Researcher: How does a small helical protein grip a surface made mostly of loops, where charged side chains lie among aromatic and aliphatic ones? The target is a family 43 glycosyl hydrolase, and the binder has 87 residues.

Target sequence: MYVVSYFTDADEALHLAYSHDGEEFASVNDGRPVLRGTVGTGRLRDPFVGVGPDGLFHLLATDGWTSPCIVHATSADLLTWSDQELVPVMAGVEGAHNAWAPEFFLDRTTGLYHLIWSSVVESGSTAEGRDYEHVGQDHRIWHCTTEDFRTFSAPELFFDPGHSVIDATVREADGGGFLMAFKDERGTNDLATAHKDIHLITFDTPGGPYTSSAGPVTPSVVEGPSIFRHDDELVMIFDHYLEGRYGAARSRNGVDWESVSLALPPGMRHASVLETPALASLPPR

Starting binder: MKEIILKKVDEKAQRVKEKIKEANGKEIADEVMEKVYAQGYAKDPKEHKEKKDELGRYMKENGVDYDYFGELSHIANEMFFIVKRYE

Predicted complex (target, then binder):
Amino acid sequence: MYVVSYFTDADEALHLAYSHDGEEFASVNDGRPVLRGTVGTGRLRDPFVGVGPDGLFHLLATDGWTSPCIVHATSADLLTWSDQELVPVMAGVEGAHNAWAPEFFLDRTTGLYHLIWSSVVESGSTAEGRDYEHVGQDHRIWHCTTEDFRTFSAPELFFDPGHSVIDATVREADGGGFLMAFKDERGTNDLATAHKDIHLITFDTPGGPYTSSAGPVTPSVVEGPSIFRHDDELVMIFDHYLEGRYGAARSRNGVDWESVSLALPPGMRHASVLETPALASLPPR
Amino acid sequence: MKEIILKKVDEKAQRVKEKIKEANGKEIADEVMEKVYAQGYAKDPKEHKEKKDELGRYMKENGVDYDYFGELSHIANEMFFIVKRYE
Repeated sequence: MYVVSYFTDADEALHLAYSHDGEEFASVNDGRPVLRGTVGTGRLRDPFVGVGPDGLFHLLATDGWTSPCIVHATSADLLTWSDQELVPVMAGVEGAHNAWAPEFFLDRTTGLYHLIWSSVVESGSTAEGRDYEHVGQDHRIWHCTTEDFRTFSAPELFFDPGHSVIDATVREADGGGFLMAFKDERGTNDLATAHKDIHLITFDTPGGPYTSSAGPVTPSVVEGPSIFRHDDELVMIFDHYLEGRYGAARSRNGVDWESVSLALPPGMRHASVLETPALASLPPR
Repeated sequence: MKEIILKKVDEKAQRVKEKIKEANGKEIADEVMEKVYAQGYAKDPKEHKEKKDELGRYMKENGVDYDYFGELSHIANEMFFIVKRYE
């Protein structure tokens, strides 16, 4: 089955949807959140759910807008969650302004989980408070590693293409190695001058070297990509954030993409898709 | 479409205004919103940046939480480009 984690502008909190067919998605809890933020700012944004080394579901989420910390919690059933904690992924990095859109993936060759997120770091700038006039927009993808989601390595740059990028999502590639989607943040929100579109890269080893696709795989002025496999195809969903709607595209080869329609819950922001066995806690087929 | 999307964006801004009102009082919240709209409905990119800087300076001087500035400046950017897209 497929499980979608998302938030809404009205409820900055964890929402869930599910699908058995990968085409029609139904809301959990009648579209109300299943978990509200209780740590940091209390604003739980950009949720991601994956399976950790303990066999539990692990939630990572953005804490508000400018926190250098990531929200973390665990669940056995997606409905009852542990106490939340802050992982201070960028708190030790002078000049860091945020830690956005966290996800994780497992490198099976090392046994390490890689947490990835987007941050602006402005060397020589002041700490919080003095940067009101300089909300940074020059993001890079950062990472740290963990074996157990209890102890984390120091943060390091993960992907730096020489320009602003956000919203990285990683999955295993079909031929081995990894496939990553991310948003190119160059340009403006004006379609005539925007990049603000989704690109793909592949790599064998976390941290690179990277192989880029020929160009963007989505329209401009979208963000928050997530990729799942359905009927031997890749399906990508992404947020048309200025239009208040969700887009989707499919590909048989990871190179040629075409638009499709999915029946998704209304109001979704920054949705992430988890492929998982059927759960007793969610409605059956 | 433009009016529906702008209404949704404004609803986000109003939720933040209420938080500022509770934390910093009505007068500060009203002034912040005036500056958000000045940024969002700026006539060109130069004015948009000038109004963003004015908003940031005002919020800093009045002790408004930095997290709200990050959010409101983003909302005003959305307003600016939604207006431009549907001109």

Modeller: It has to cover nonpolar surface while finding partners for the polar groups it shields from water. The starting design meets the target mainly through helices 1, 3 and 4. All structures and outcomes here are computed predictions, not laboratory measurements.

Researcher: What happens with I5N in helix 1 and Y66L in helix 4 together?

Modeller: The pair ranks worse than the start. Binder Ile5 rests against target Glu243, whereas asparagine hydrogen-bonds to the backbone of target Leu242. Binder Tyr66 lies against the target's Thr66, Asp131 and Tyr132, but leucine only grazes that threonine, and helix 3 loses contacts too. Losing the broad ring may be costly, though the two changes cannot be separated.

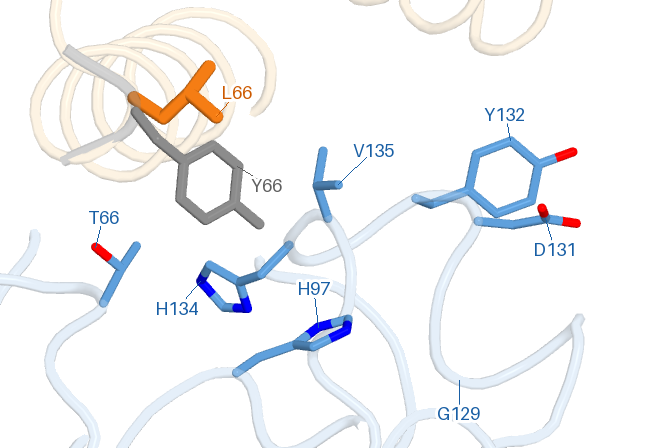
Y66L, with the old side chain gray, the new one orange and target residues blue, including Thr66, Asp131 and Tyr132. Here and below, any dashes link polar atoms that lie close in one sampled model; the text goes by what most predictions agree on, which may be fewer bonds.

Researcher: And E78F, in helix 4?

Modeller: It ranks about the same, so the start remains the current lead. Glutamate touches target Leu242, while phenylalanine just brushes target Asn189, and some contacts from helices 1 and 3 disappear. The ring seems to find little to cover.

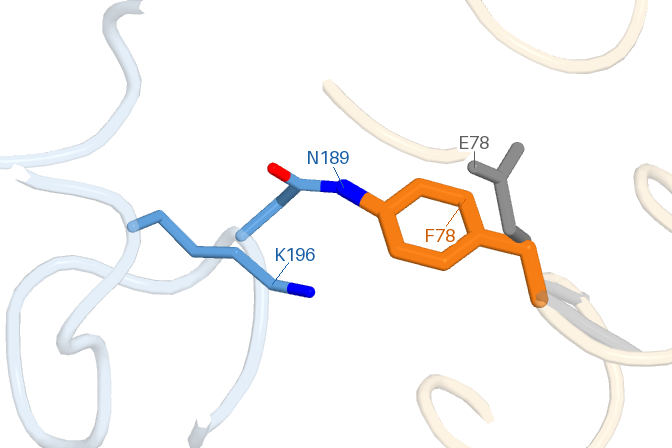
E78F near target Asn189 and Lys196, with the old binder overlaid on the new pose.

Researcher: What about G70A, in the same helix?

Modeller: That ranks far better and becomes the current lead. Glycine lightly touches the target's Trp65 and Val135, and alanine adds only a faint contact with target Thr66, too little to explain the gain. Alanine favors helices more than glycine does, so it may steady this stretch.

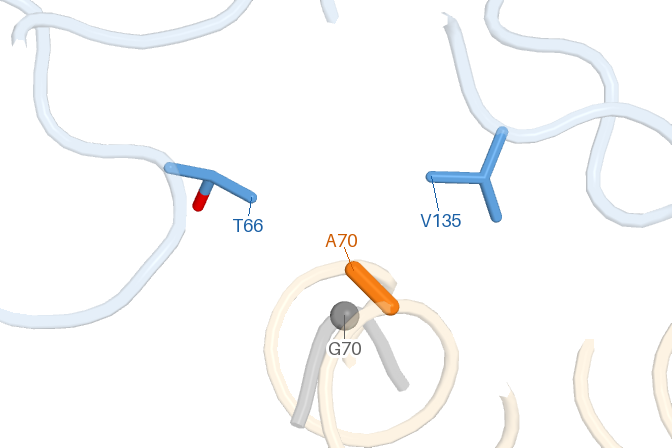
G70A beside target Thr66 and Val135.

Researcher: The next step combines R57Y in helix 3 with E71W in helix 4.

Modeller: It ranks worse, and the binder sits differently. Binder Arg57 forms a salt bridge with target Glu133, while tyrosine finds no lasting partner. Binder Glu71 pairs with target Arg43 and both touches and hydrogen-bonds to target Trp65; the new tryptophan lies against target His97 instead. Either lost charge pair could contribute.

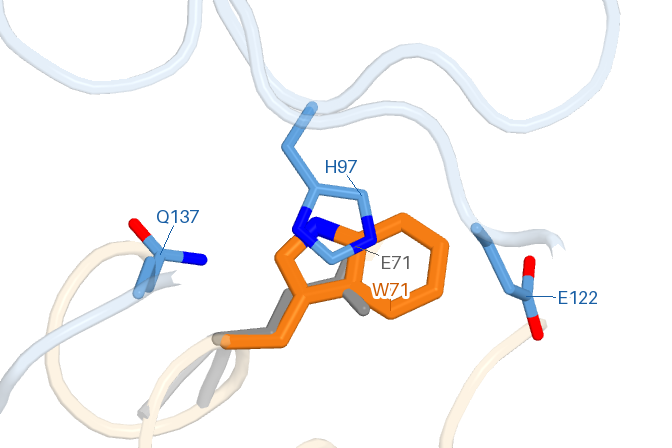
E71W with target His97, Glu122 and Gln137, the old binder overlaid on the new pose.

Researcher: How does I5Y fare alongside the helix 3 change D53K?

Modeller: Together they rank better, and both are carried forward. Where isoleucine reaches only target Glu243, binder Tyr5 spreads across the target's Val221, Leu242 and Glu243. The binder's Met1 and Lys8 join that patch, although its Lys12 loses a salt bridge to target Asp9. Binder Lys53 only skims target Glu133, which the aspartate rested against. Wider coverage by the ring could help, as could removing an acid beside an acid, but neither change is tested alone.

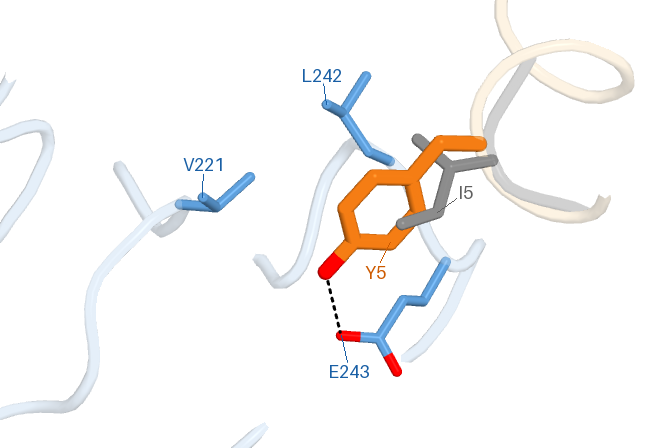
I5Y with target Val221, Leu242 and Glu243, the old binder overlaid on the new pose.

Researcher: What comes of E71T on its own?

Modeller: The design ranks far worse and takes a different pose. Binder Glu71 bridges to target Arg43 and lies against target Trp65, despite the like charge of target Glu12 nearby. Threonine touches target His97 instead. Short and neutral, it cannot replace that salt bridge, which probably helps position the binder.

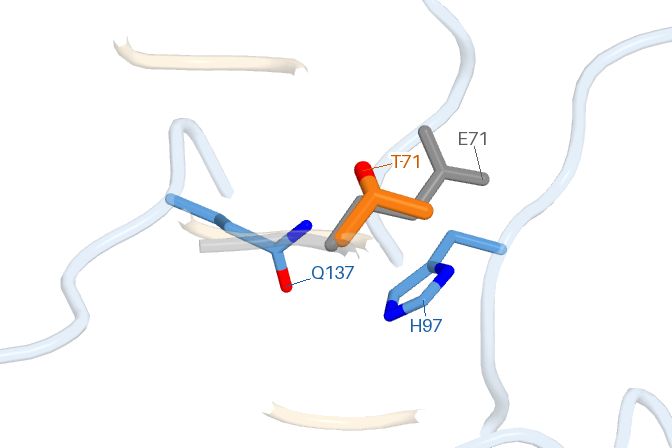
E71T with target His97 and Gln137, the old binder overlaid on the new pose.

Researcher: What does N77S do in helix 4?

Modeller: The ranking hardly moves, and asparagine stays. It leans on target Thr188, while the shorter serine just reaches target Gln137. That threonine contact appears dispensable at this position.

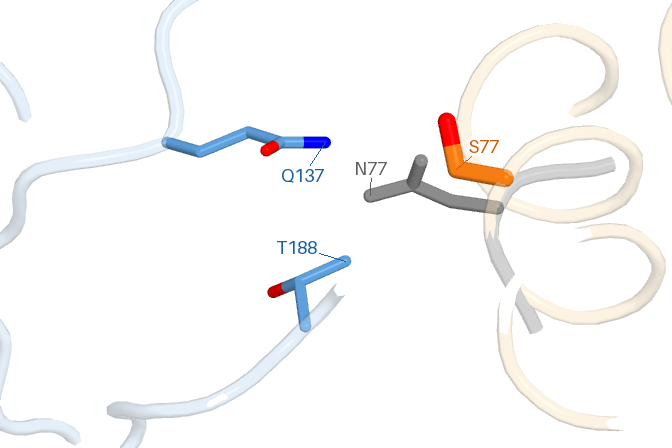
N77S near target Gln137 and Thr188.

Researcher: And V64I, in the loop before helix 4?

Modeller: It ranks about level with the current lead and is not kept. Both residues hydrogen-bond to target Tyr132 through their own backbone, so a slightly larger side chain presumably has little to add.

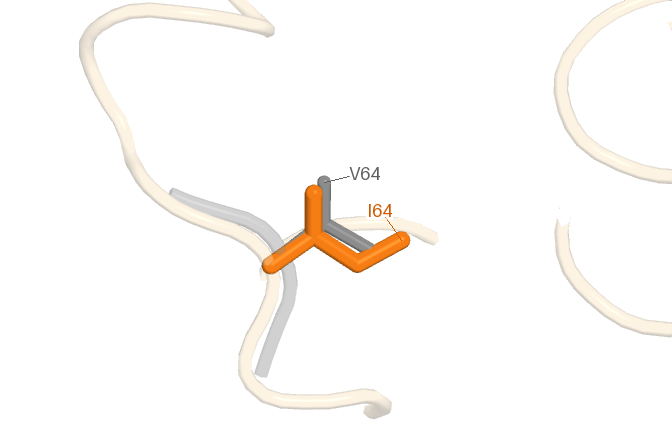
V64I, with no target residue close enough to be drawn.

Researcher: How about K60V, in helix 3?

Modeller: That one ranks worse. Lysine and valine both rest on target Tyr132. Elsewhere, helix 4 gains contacts, but binder Met1 leaves target Glu243, and the binder's Tyr5 and Lys8 leave target Leu242. The local contact does not explain the drop; valine, which branches close to the backbone, may suit the helix less well.

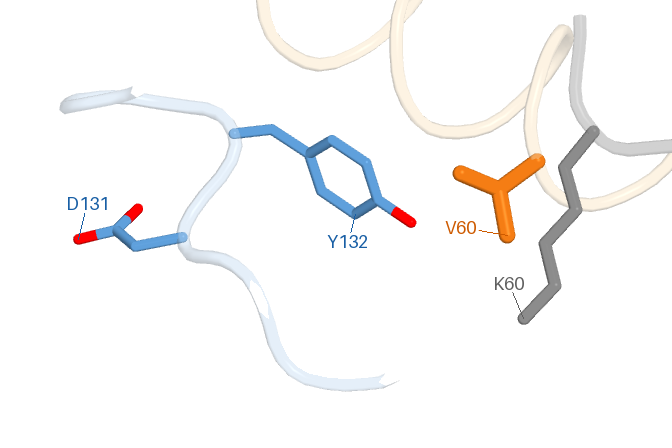
K60V beside target Asp131 and Tyr132.

Researcher: Back in helix 1, what does V9L do?

Modeller: Leucine ranks better and joins the current lead. Valine scarcely reaches target Leu242, whereas the longer side chain settles against it, plausibly burying more nonpolar surface. Binder Ile4 now meets target Glu243, binder Lys12 regains its salt bridge to target Asp9, and binder Asn77 hydrogen-bonds to target Gln137. In exchange, binder Tyr66 loses a hydrogen bond to the backbone of target His134, and binder Phe81 parts from target Leu191.

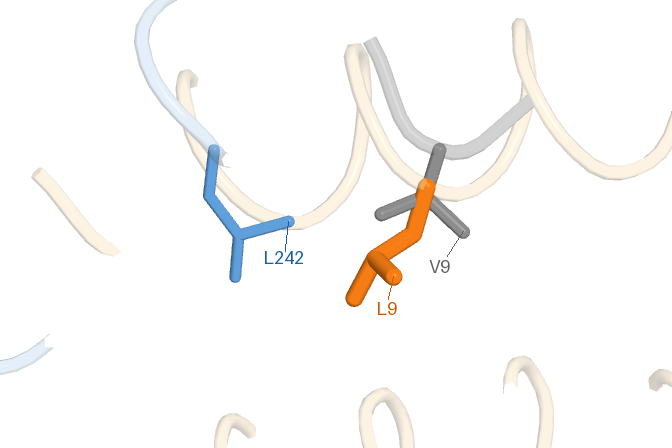
V9L beside target Leu242.

Researcher: What if the change is E71D?

Modeller: It ranks far worse, with the binder in another pose. Glutamate's contacts with the target's Arg43 and Trp65 give way to aspartate touching and hydrogen-bonding to target His97. The charge is the same but the side chain is one carbon shorter, which suggests that reach matters here.

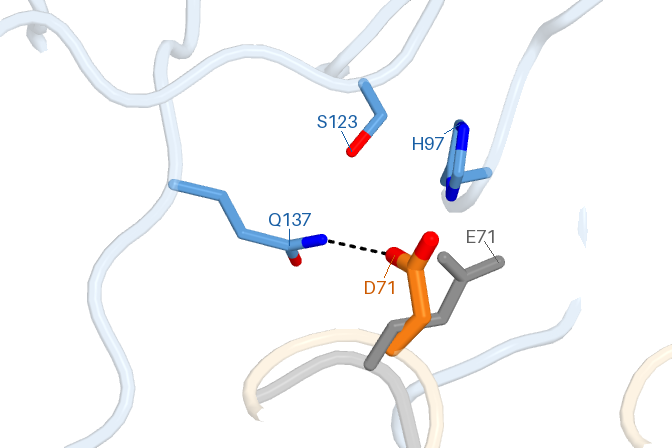
E71D with target His97, Ser123 and Gln137, the old binder overlaid on the new pose.

Researcher: Where does V64Y land?

Modeller: Roughly in a tie with the current lead, which keeps valine. The backbone hydrogen bond to target Tyr132 persists. Contacts appear elsewhere, including a salt bridge from binder Arg15 to target Asp9, without lifting the ranking. As with isoleucine, the backbone seems to do the work.

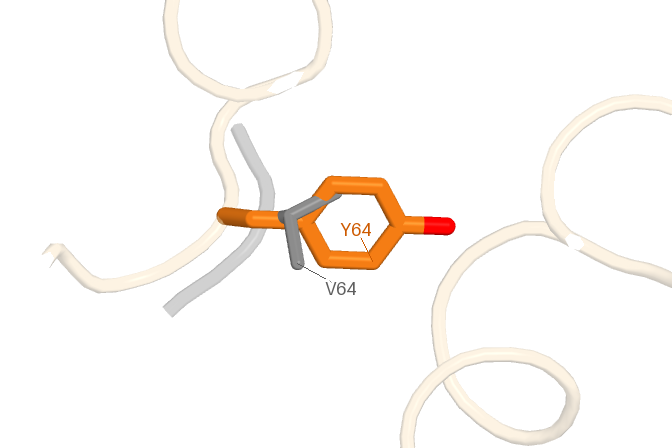
V64Y, with no target residue near enough to show.

Researcher: And D67H, early in helix 4?

Modeller: This step ranks far worse, and the pose shifts. Binder Asp67 forms a salt bridge with target Arg43, nestles against the target's Gly64 and Trp65, and hydrogen-bonds to the backbone of target Trp65 and Thr66 as well as that threonine's side chain. Histidine merely rests on the threonine, and helix 1 trades some contacts for others. A bulkier, mostly neutral ring probably cannot reproduce the network around a small carboxylate.

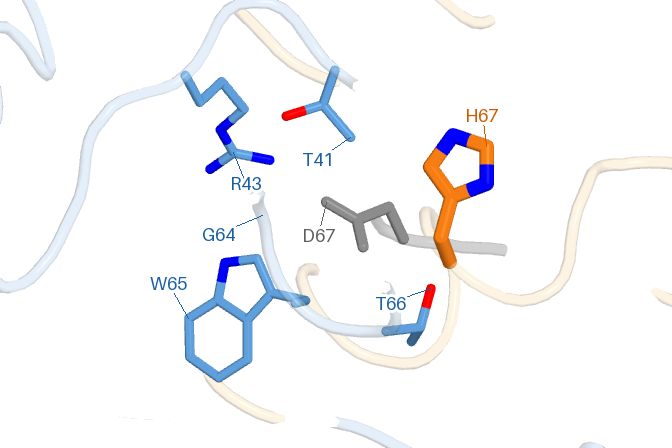
D67H among target Thr41, Arg43, Gly64, Trp65 and Thr66.

Researcher: What does reversing a charge with K60E do?

Modeller: The ranking is essentially unchanged, and lysine stays. Glutamate lies on target Tyr132 just as lysine does, though binder Ile4 loses touch with target Glu243. Taken with the valine result, this suggests that a long, helix-friendly side chain matters more here than the sign of its charge.

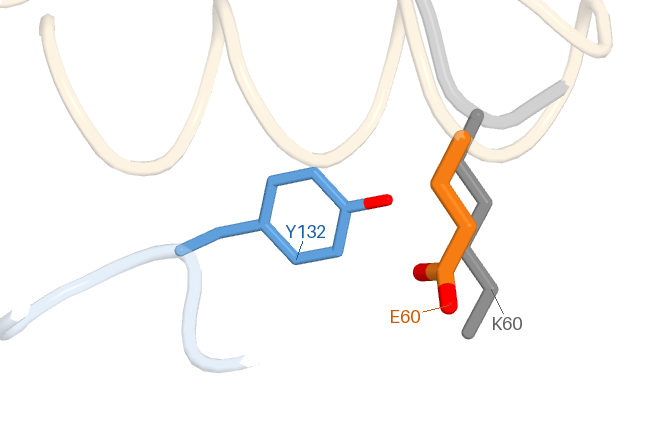
K60E beside target Tyr132.

Researcher: How does E71A fare?

Modeller: Alanine ranks far worse, and the prediction cannot place the binder reliably. A methyl group has neither the charge to pair with target Arg43 nor the length that glutamate lays against target Trp65. Losing both is a likely cause, consistent with the other replacements at this position.

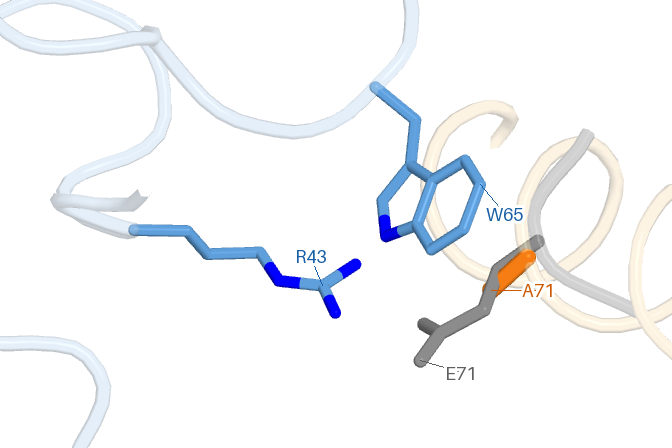
E71A with target Arg43 and Trp65, the variant overlaid on the earlier design's pose.

Researcher: Which design is best overall?

Modeller: The one carrying I5Y, V9L, D53K and G70A. It ranks far better than the start, and its interface is predicted with confidence.

Final binder: MKEIYLKKLDEKAQRVKEKIKEANGKEIADEVMEKVYAQGYAKDPKEHKEKKKELGRYMKENGVDYDYFAELSHIANEMFFIVKRYE

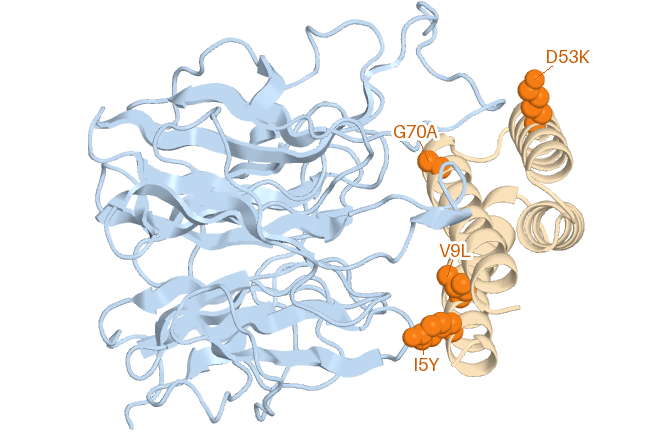
The final complex, with the target pale blue, the binder pale orange and the side chains that differ from the start as orange spheres.

Researcher: So what does this target want from a binder?

Modeller: The predictions favor two acids on helix 4, Asp67 and Glu71, both paired with target Arg43 and lying against target Trp65. Between them, alanine is preferred to glycine at binder position 70. The binder's Met59, Lys60, Tyr66 and Phe69 gather around target Tyr132, with lysine or glutamate acceptable at 60. On helix 1, the predictions favor side chains large enough to cover target Leu242: leucine at 9 and perhaps tyrosine at 5, although the evidence for binder Tyr5, Lys53 and Tyr66 comes only from paired changes.

Binder positions 64, 77 and 78 tolerate the replacements tried. The predictions argue against valine at 60, histidine at 67 and every replacement tried at 71, even an aspartate that keeps the charge.